# Shaping a minibinder for a DUF3303 domain-containing protein

One lysine stood out in the binding site of this DUF3303 domain-containing protein. The starting design, an 88-residue minibinder, gripped it from two helices at once, using a salt bridge, hydrogen bonds and close packing.

Target sequence: MTKYLIKWQKNESLMPADPAMMAKLQLSLLEVARANLKSGKMIDWGSYCDASGGYCIVETNESELFDQILKWYPYISFDAKPVLSVDQVIGAIDKAMIESKPK

Starting binder: NPAFAGLTPVQKSFAEDLAIVAADMIDDVAEELGSEEEAAQMEQEALEIVVEVLQENPGEHHMPVLPFLVYERLQRLRRRWRRRARRQ

Predicted structure:
Amino acid sequence: MTKYLIKWQKNESLMPADPAMMAKLQLSLLEVARANLKSGKMIDWGSYCDASGGYCIVETNESELFDQILKWYPYISFDAKPVLSVDQVIGAIDKAMIESKPK
Amino acid sequence: NPAFAGLTPVQKSFAEDLAIVAADMIDDVAEELGSEEEAAQMEQEALEIVVEVLQENPGEHHMPVLPFLVYERLQRLRRRWRRRARRQ
């Protein structure tokens, strides 16, 4: 299990041109996000205030993450980065200090 | 899940994702019903909608499209059961 920071973005060229259809699509996608937050499939979700895209935080493995990315392709694109907790970073620094100490 | 027995492995993967959406959409109505038997019936009907959409669209393997297709049917299910709950 790895924590990922994911940036999501809609492919605007594939979105419906009809405003009523677009509104229905947007509401269905927001329900997916809410459901995934409530179930714990996502840790966090947010939309940027300028409507350019957003982020989410998930904890999963690489193959499961890629399977999800492919389910949304090409309508939603993702930039996914594995991230460390503050304690993991502290631990890595402490380990590096120990190994580099002179005899 | 028994409701998903007739689905292909790819369809089962989407059904699992869509079942999370279905559960969230009906959860408040399930509490409003106050009956475990009625809540279980509504939940089963919601899963049947997910399965029906997948079986009616066997070549459709995209999350934006599949949630869009089930959302309106789940909304109609939700409205029907909420009306029943409020008559009691």
């Amino acid at each position: 299990m790895t924590k990922y920071l994911i940036k999501w973005q809609k492919n605007e060229s594939l979105m419906p041109a009809d405003p009523a259809m677009m509104a229905k699509l947007q509401l269905s996608l927001l329900e997916v996000a809410r459901a995934n937050l409530k179930s714990g499939k996502m840790i966090d979700w947010g939309s940027y205030c300028d409507a350019s895209g957003g982020y989410c935080i998930v904890e999963t493995n690489e193959s499961e993450l890629f399977d999800q990315i492919l389910k949304w392709y090409p309508y939603i694109s993702f930039d996914a980065k594995p991230v460390l907790s503050v304690d993991q970073v502290i631990g890595a620094i402490d380990k590096a200090m120990i190994e580099s100490k002179p005899k | 899940n028994p409701a998903f027995a007739g689905l292909t492995p790819v369809q089962k993967s989407f059904a699992e994702d869509l079942a999370i959406v279905a559960a969230d959409m009906i959860d408040d109505v399930a509490e409003e019903l106050g009956s475990e038997e009625e809540a279980a019936q509504m939940e089963q009907e919601a899963l049947e909608i997910v399965v029906e959409v997948l079986q009616e669209n066997p070549g459709e393997h995209h999350m934006p499209v599949l949630p869009f297709l089930v959302y309106e049917r789940l909304q109609r299910l939700r409205r029907r059961w909420r009306r029943r709950a409020r008559r009691q």

All structures and outcomes here were computed rather than measured, so real binding may differ.

That lysine was the target's Lys71, met by Ser13, Phe14 and Asp17 from the binder's first helix and Met63 from its third. The first helix continued along the target's Glu31, Val32, Arg34, Ala35 and Lys38, while the third ran from the target's Trp72 and Tyr75 toward Lys24 and Leu25. Each step made one or two swaps in the best design so far, called the reference.

## Step 1: His62→Pro and Val65→Asp

Compared with the starting design, His62→Pro with Val65→Asp was predicted to bind worse. The binder's His62, in the loop before the third helix, had hydrogen-bonded to the backbone of the target's Tyr73 and leaned on Tyr75. Proline kept only the packing, while Asp65 gave up valine's contact with the same Tyr75 ring. Either loss could have been responsible.

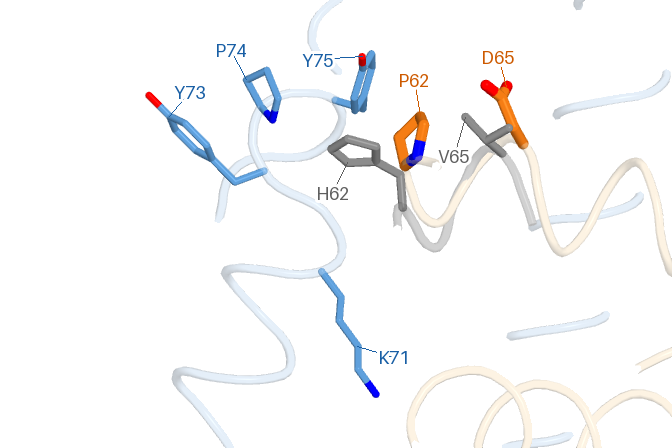
His62→Pro and Val65→Asp near the target's Tyr73 and Tyr75, with old side chains in gray, new ones in orange and target residues in blue. Dashes in these pictures mark polar contacts in a single prediction; the text goes by what most predictions agree on, which may be fewer bonds.

## Step 2: Val21→Phe

Val21→Phe brought a steep decline in predicted affinity. Valine, on the binder's first helix, had rested against the target's Val32, and with phenylalanine the binder could no longer be placed reliably. The ring was probably too bulky for a spot where two helices met closely.

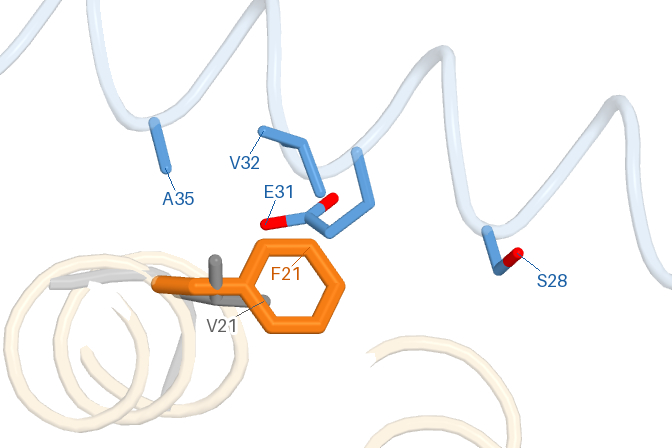
Val21→Phe beside the target's Glu31, Val32 and Ala35.

## Step 3: Phe68→Leu

With Phe68→Leu, the binder was expected to hold the target about as well as before. The third-helix phenylalanine had touched the target's Met21, Lys24 and Leu25. Leucine no longer reached Met21, and the binder's Val65 slipped off the target's Tyr75, so neither contact seemed essential. The starting design remained the reference.

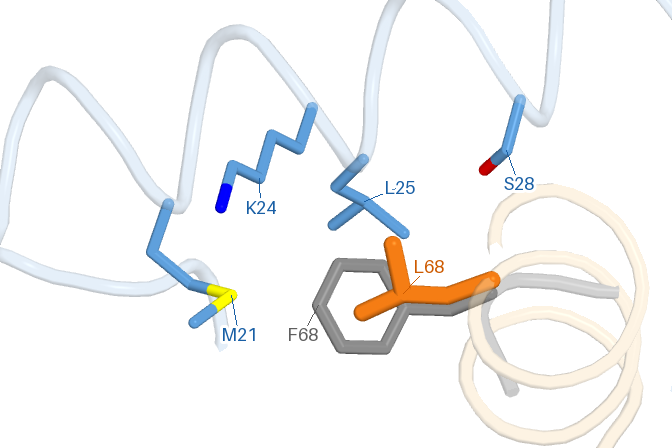
Phe68→Leu with the target's Met21, Lys24 and Leu25.

## Step 4: Asp24→Asn

Against the reference, Asp24→Asn lost heavily on predicted binding. The first-helix aspartate had formed salt bridges with the target's Arg34 and Lys38, although it also sat near the negatively charged Glu31. Asparagine hydrogen-bonded to Glu31 and stayed against Ala35, but engaged neither positive residue. Relieving the repulsion apparently did not make up for those lost partners.

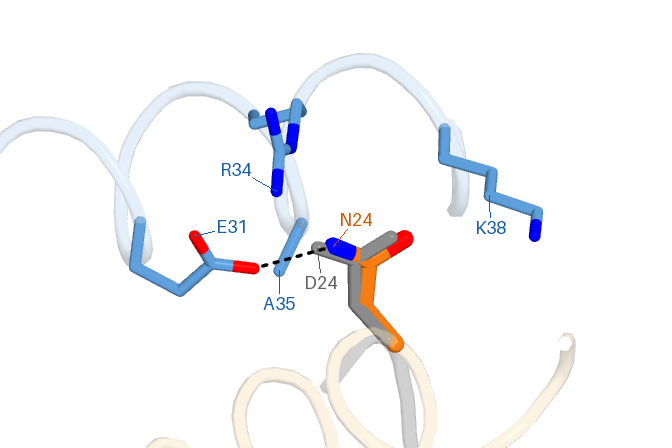
Asp24→Asn among the target's Glu31, Arg34, Ala35 and Lys38.

## Step 5: Asp24→Trp and Tyr71→Leu

The variant carrying Asp24→Trp and Tyr71→Leu was modelled as a badly compromised binder. It also docked differently. Tryptophan gave up the aspartate's salt bridges, made a backbone hydrogen bond with the target's Lys24 and settled on Leu27, Ser28 and Glu31, the patch that the binder's third-helix Tyr71 had covered. Leu71 lay against the target's Leu25 instead. The cost could not be assigned to either swap alone.

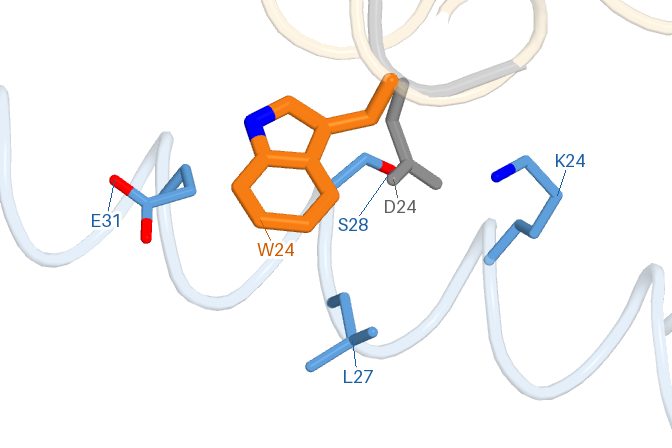
Asp24→Trp with the target's Lys24, Leu27, Ser28 and Glu31.

## Step 6: Asp27→Pro and Tyr71→Gln

The computed outcome for Asp27→Pro with Tyr71→Gln was a large loss. No dependable complex emerged. The binder's Asp27 had paired with the target's Lys38, and proline both removed that charge and risked distorting the first helix. Glutamine, meanwhile, lacked the broad ring that the binder's Tyr71 had laid across the target. Both changes may have hurt.

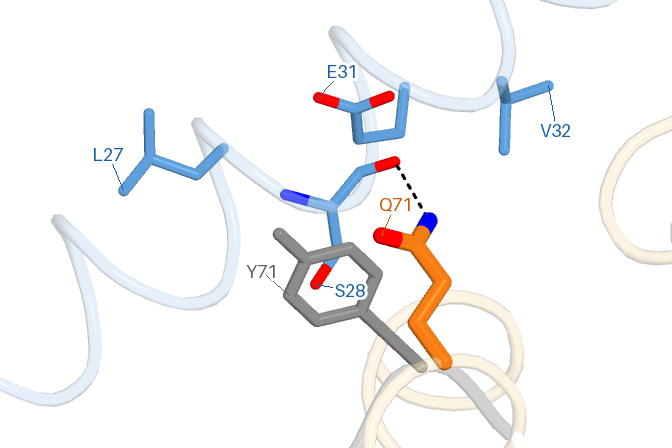
Tyr71→Gln near the target's Leu27, Ser28 and Glu31.

## Step 7: Met63→Val

Met63→Val came out far worse than the reference in the prediction. At the start of the third helix, methionine had nestled against the target's Lys71 and Trp72, with a backbone-to-backbone hydrogen bond to Lys71. The valine variant found no convincing way to dock. Valine is also hydrophobic, but its short, branched side chain probably could not match methionine's flexible reach.

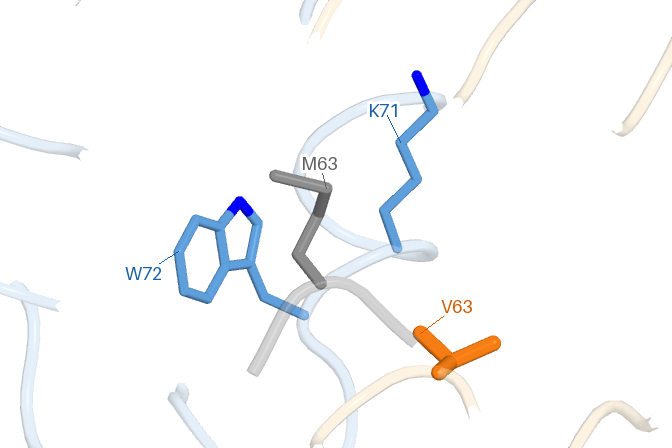
Met63→Val beside the target's Lys71 and Trp72.

## Step 8: Val21→Ser

Predicted affinity fell sharply with Val21→Ser. The binder's placement became uncertain once a small polar group replaced the valine facing the target's Val32. Together with the phenylalanine result, this suggested that the position needed a side chain both nonpolar and compact.

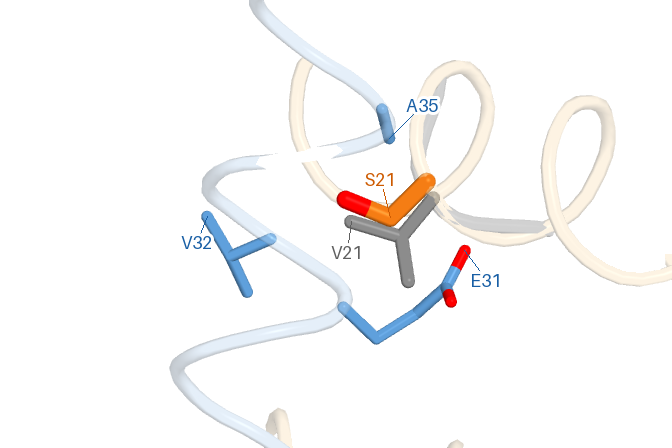
Val21→Ser opposite the target's Glu31, Val32 and Ala35.

## Step 9: Ser13→Glu and Phe14→Ile

With Ser13→Glu and Phe14→Ile, the binder was expected to bind much less tightly. Both original residues had held the target's Lys71, serine through hydrogen bonds and phenylalanine through packing. Glutamate might seem a natural partner for lysine, yet the pair of swaps left no trustworthy binding arrangement. Local shape may have mattered more than an added charge, though neither swap was tested alone.

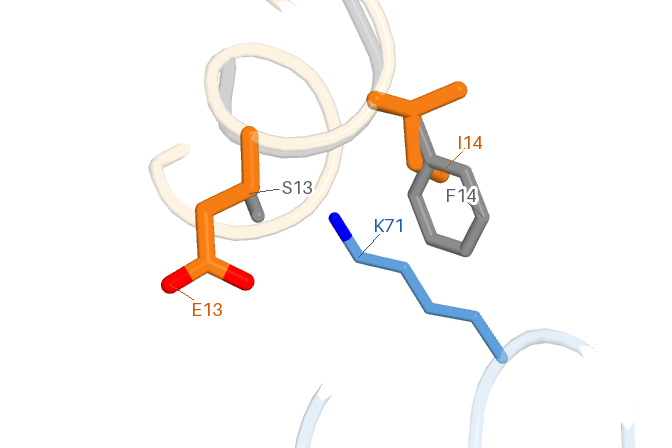
Ser13→Glu and Phe14→Ile around the target's Lys71.

## Step 10: Met63→Asp and Tyr71→His

Met63→Asp with Tyr71→His trailed the reference by a wide margin in predicted binding. The complex was too uncertain to show new contacts. Aspartate put a charge where methionine had met the target's Trp72, and histidine offered a smaller ring to the target's Leu27, Ser28 and Glu31. Either could have weakened the third helix's packing.

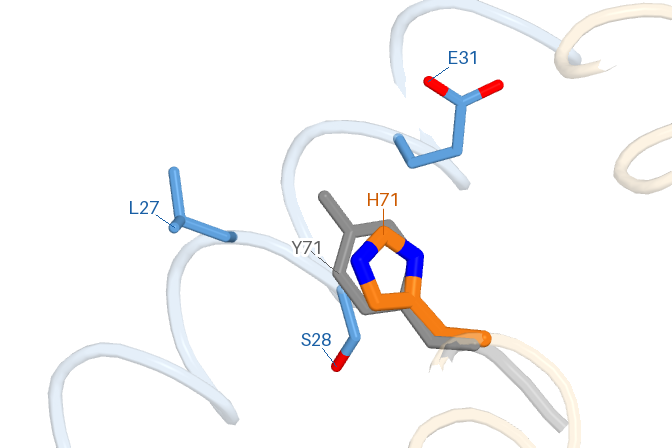
Tyr71→His alongside the target's Leu27, Ser28 and Glu31.

## Step 11: Met63→Trp

The Met63→Trp variant behaved as a much poorer binder in the model. Tryptophan offered plenty of hydrophobic surface to the target's Lys71 and Trp72, but no well-defined complex resulted. Since a smaller and a larger hydrophobic residue had now each fared badly alone, methionine's slender, adaptable shape seemed to be what suited this spot.

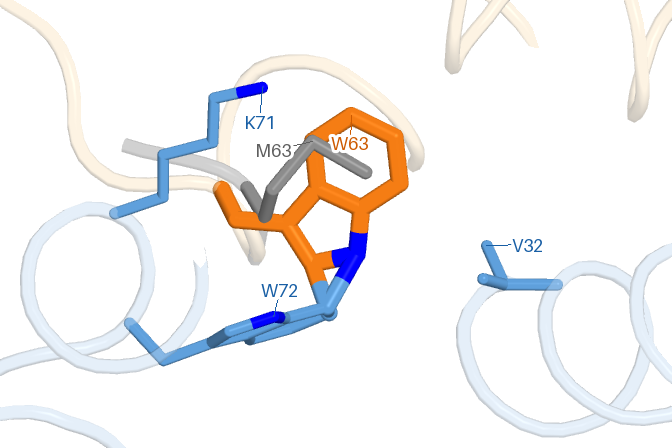
Met63→Trp near the target's Val32, Lys71 and Trp72.

## Step 12: Asp24→Ser and Phe68→Leu

For Asp24→Ser with Phe68→Leu, the predicted outcome was a gain. Serine stayed against the target's Ala35 and traded the aspartate's salt bridges for hydrogen bonds to Lys38, including one involving the backbone. The repulsion from the target's Glu31 vanished, and the binder's Val21 now also touched Glu31 and Ala35, suggesting a snugger fit. Leu68 again met the target's Lys24 and Leu25.

Because Phe68→Leu alone had made little difference, serine probably drove the gain. Unlike asparagine, it shed the charge while keeping hold of the target's Lys38. Both swaps were carried into the new reference.

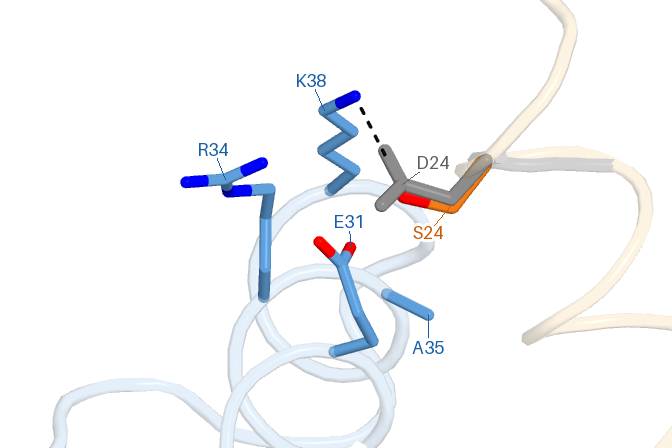
Asp24→Ser among the target's Glu31, Arg34, Ala35 and Lys38.

## Step 13: Ser24→Glu

Next to the new reference, Ser24→Glu was predicted to be far worse. Glutamate lay against the target's Arg34 and Ala35 without forming a salt bridge, lost the hydrogen bonds to Lys38 and brought negative charge back beside Glu31. The binder's Val21 and Val65 also lost touch with the target's Glu31 and Tyr75, respectively. The longer acid seemed to pay aspartate's penalty without earning its benefits.

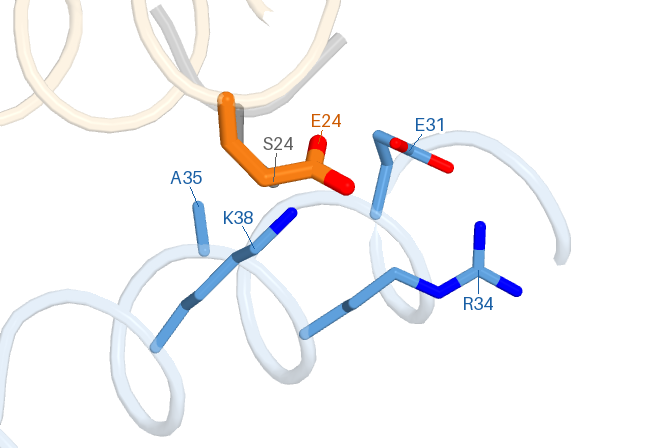
Ser24→Glu with the target's Glu31, Arg34, Ala35 and Lys38.

## Step 14: Ala3→Leu and Trp81→Tyr

Ala3→Leu with Trp81→Tyr left predicted affinity essentially unchanged. Position 3 sat in the binder's opening loop and position 81 far along its third helix. Neither made lasting contact with the target before or after, which likely explained the tie. The swaps were not kept.

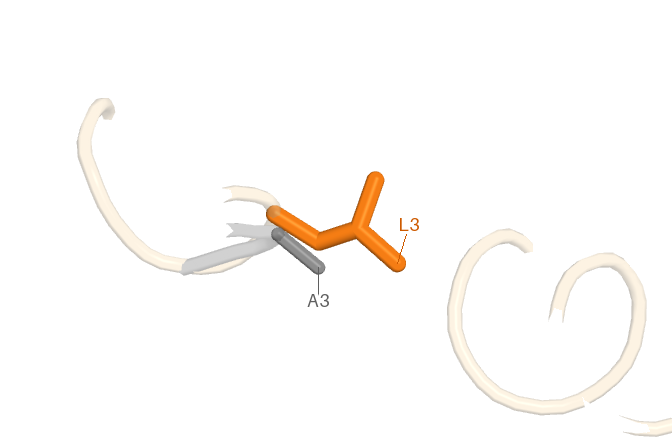
Ala3→Leu on the binder, with no target residue close enough to be drawn.

## Step 15: Phe14→His and Leu68→Asp

With Phe14→His and Leu68→Asp, the binder was expected to grip far more weakly. Histidine still rested on the target's Lys71, but the binder's neighbouring Ser13 lost its backbone hydrogen bond to that lysine. Asp68 kept contact with the target's Leu25 and lost Lys24, despite their opposite charges. A hydrogen bond regained between the binder's His62 and the backbone of the target's Tyr73 did not compensate. The cause could have been a looser hold on Lys71, a charge against nonpolar Leu25, or both.

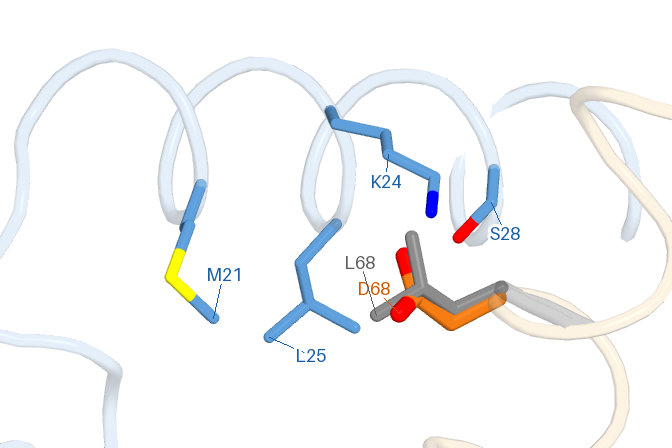
Leu68→Asp near the target's Met21, Lys24 and Leu25.

## Step 16: Ile20→Glu

Ile20→Glu lost to the reference on predicted binding. The first-helix isoleucine had covered the target's Ala35, whereas glutamate made a hydrogen bond to Ser39 and a salt bridge to Lys41. Meanwhile, the binder's Val21 came off Ala35, and its Ser13 lost the backbone hydrogen bond to the target's Lys71. The new polar links, which must compete with water, were apparently worth less than the fit they displaced.

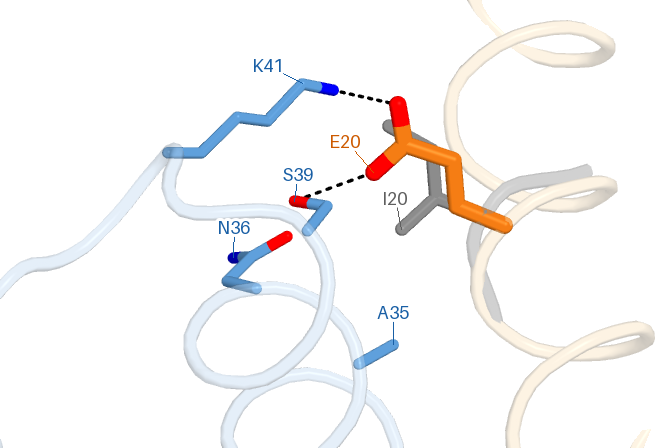
Ile20→Glu beside the target's Ala35, Ser39 and Lys41.

## Step 17: Leu68→Thr

The Leu68→Thr variant was modelled as roughly equivalent to the reference. Threonine still touched the target's Lys24 but no longer reached Leu25. This binder position appeared to need little hydrophobic bulk, having now accepted a smaller, partly polar side chain. Leucine stayed in the reference.

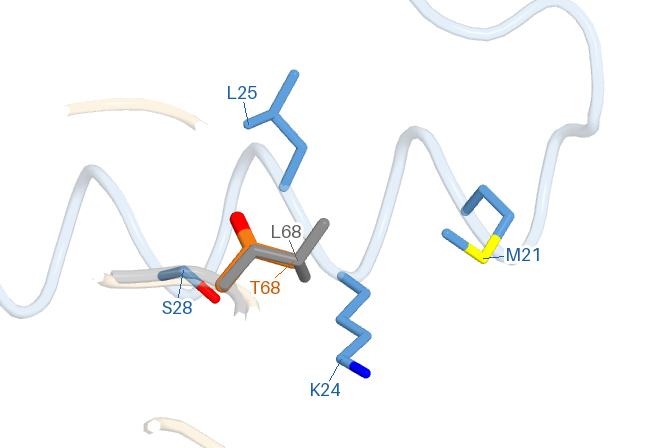
Leu68→Thr with the target's Lys24, Leu25 and Ser28.

## Step 18: Pro67→Thr

The computed result for Pro67→Thr was a gain over the reference. Proline, within the binder's third helix, had touched only the target's Val32. Threonine kept that contact and extended it to Ser28 and Leu29. The broader packing plausibly explained the improvement, and restoring the backbone NH that proline lacks may also have helped the helix. This swap was carried forward.

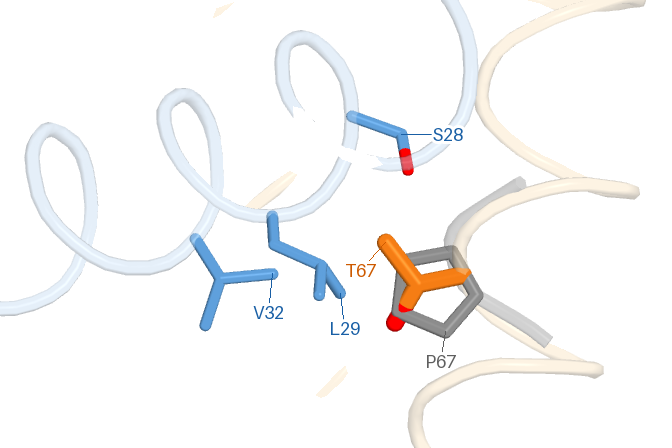
Pro67→Thr facing the target's Ser28, Leu29 and Val32.

## Step 19: Leu68→Ile and Glu72→Gln

Leu68→Ile with Glu72→Gln was predicted to be about level with the reference. Isoleucine kept the target's Leu25 but let go of Lys24. The binder's third-helix Glu72 had formed a salt bridge with that lysine, and glutamine preserved only the packing. The binder's Thr67 also lost the target's Leu29. The contacts did not explain why these losses cost so little, and neither swap was kept.

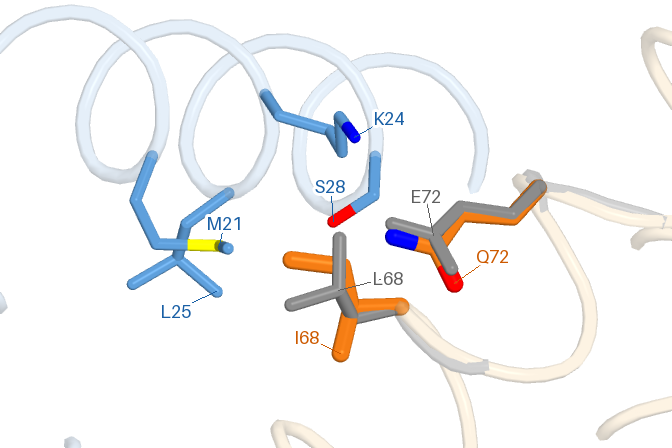
Leu68→Ile and Glu72→Gln near the target's Met21, Lys24 and Leu25.

## The final design: Asp24→Ser, Pro67→Thr and Phe68→Leu

The best design was the one from step 18, carrying Asp24→Ser, Pro67→Thr and Phe68→Leu. It was predicted to bind far better than the starting design, with a confidently modelled interface.

Final binder: NPAFAGLTPVQKSFAEDLAIVAASMIDDVAEELGSEEEAAQMEQEALEIVVEVLQENPGEHHMPVLTLLVYERLQRLRRRWRRRARRQ

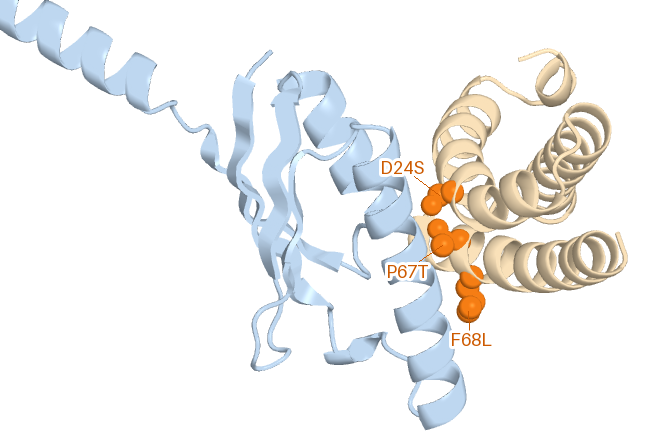
The whole final complex, with the target in pale blue, the binder in pale orange and the side chains that differ from the start as orange spheres.

## What this target wants from a binder

The predictions favored a close hold on the target's Lys71 by the binder's Ser13, Phe14, Asp17 and Met63. The evidence was clearest for flexible Met63, which neither valine nor tryptophan could replace. Ser13 and Phe14 were changed only in paired swaps, as were the binder's His62, Val65, Asp27 and Tyr71. All those pairs lost ground, which argued for keeping these residues without proving each one necessary. Asp17 was never varied.

Along the target helix bearing Val32 and Ala35, the predictions favored snug packing from the binder: nonpolar isoleucine at 20, compact valine at 21 and threonine over proline at 67. At binder position 24 they preferred a small, neutral serine that could hydrogen-bond to the target's Lys38 without repelling Glu31. Position 68 was more forgiving, accepting several uncharged side chains.

The swaps to avoid, by these predictions, were a bulky or polar residue at binder position 21, a reshaped side chain at 63, anything at 24 that abandoned the target's Lys38, and a salt bridge at 20 bought at the expense of close packing.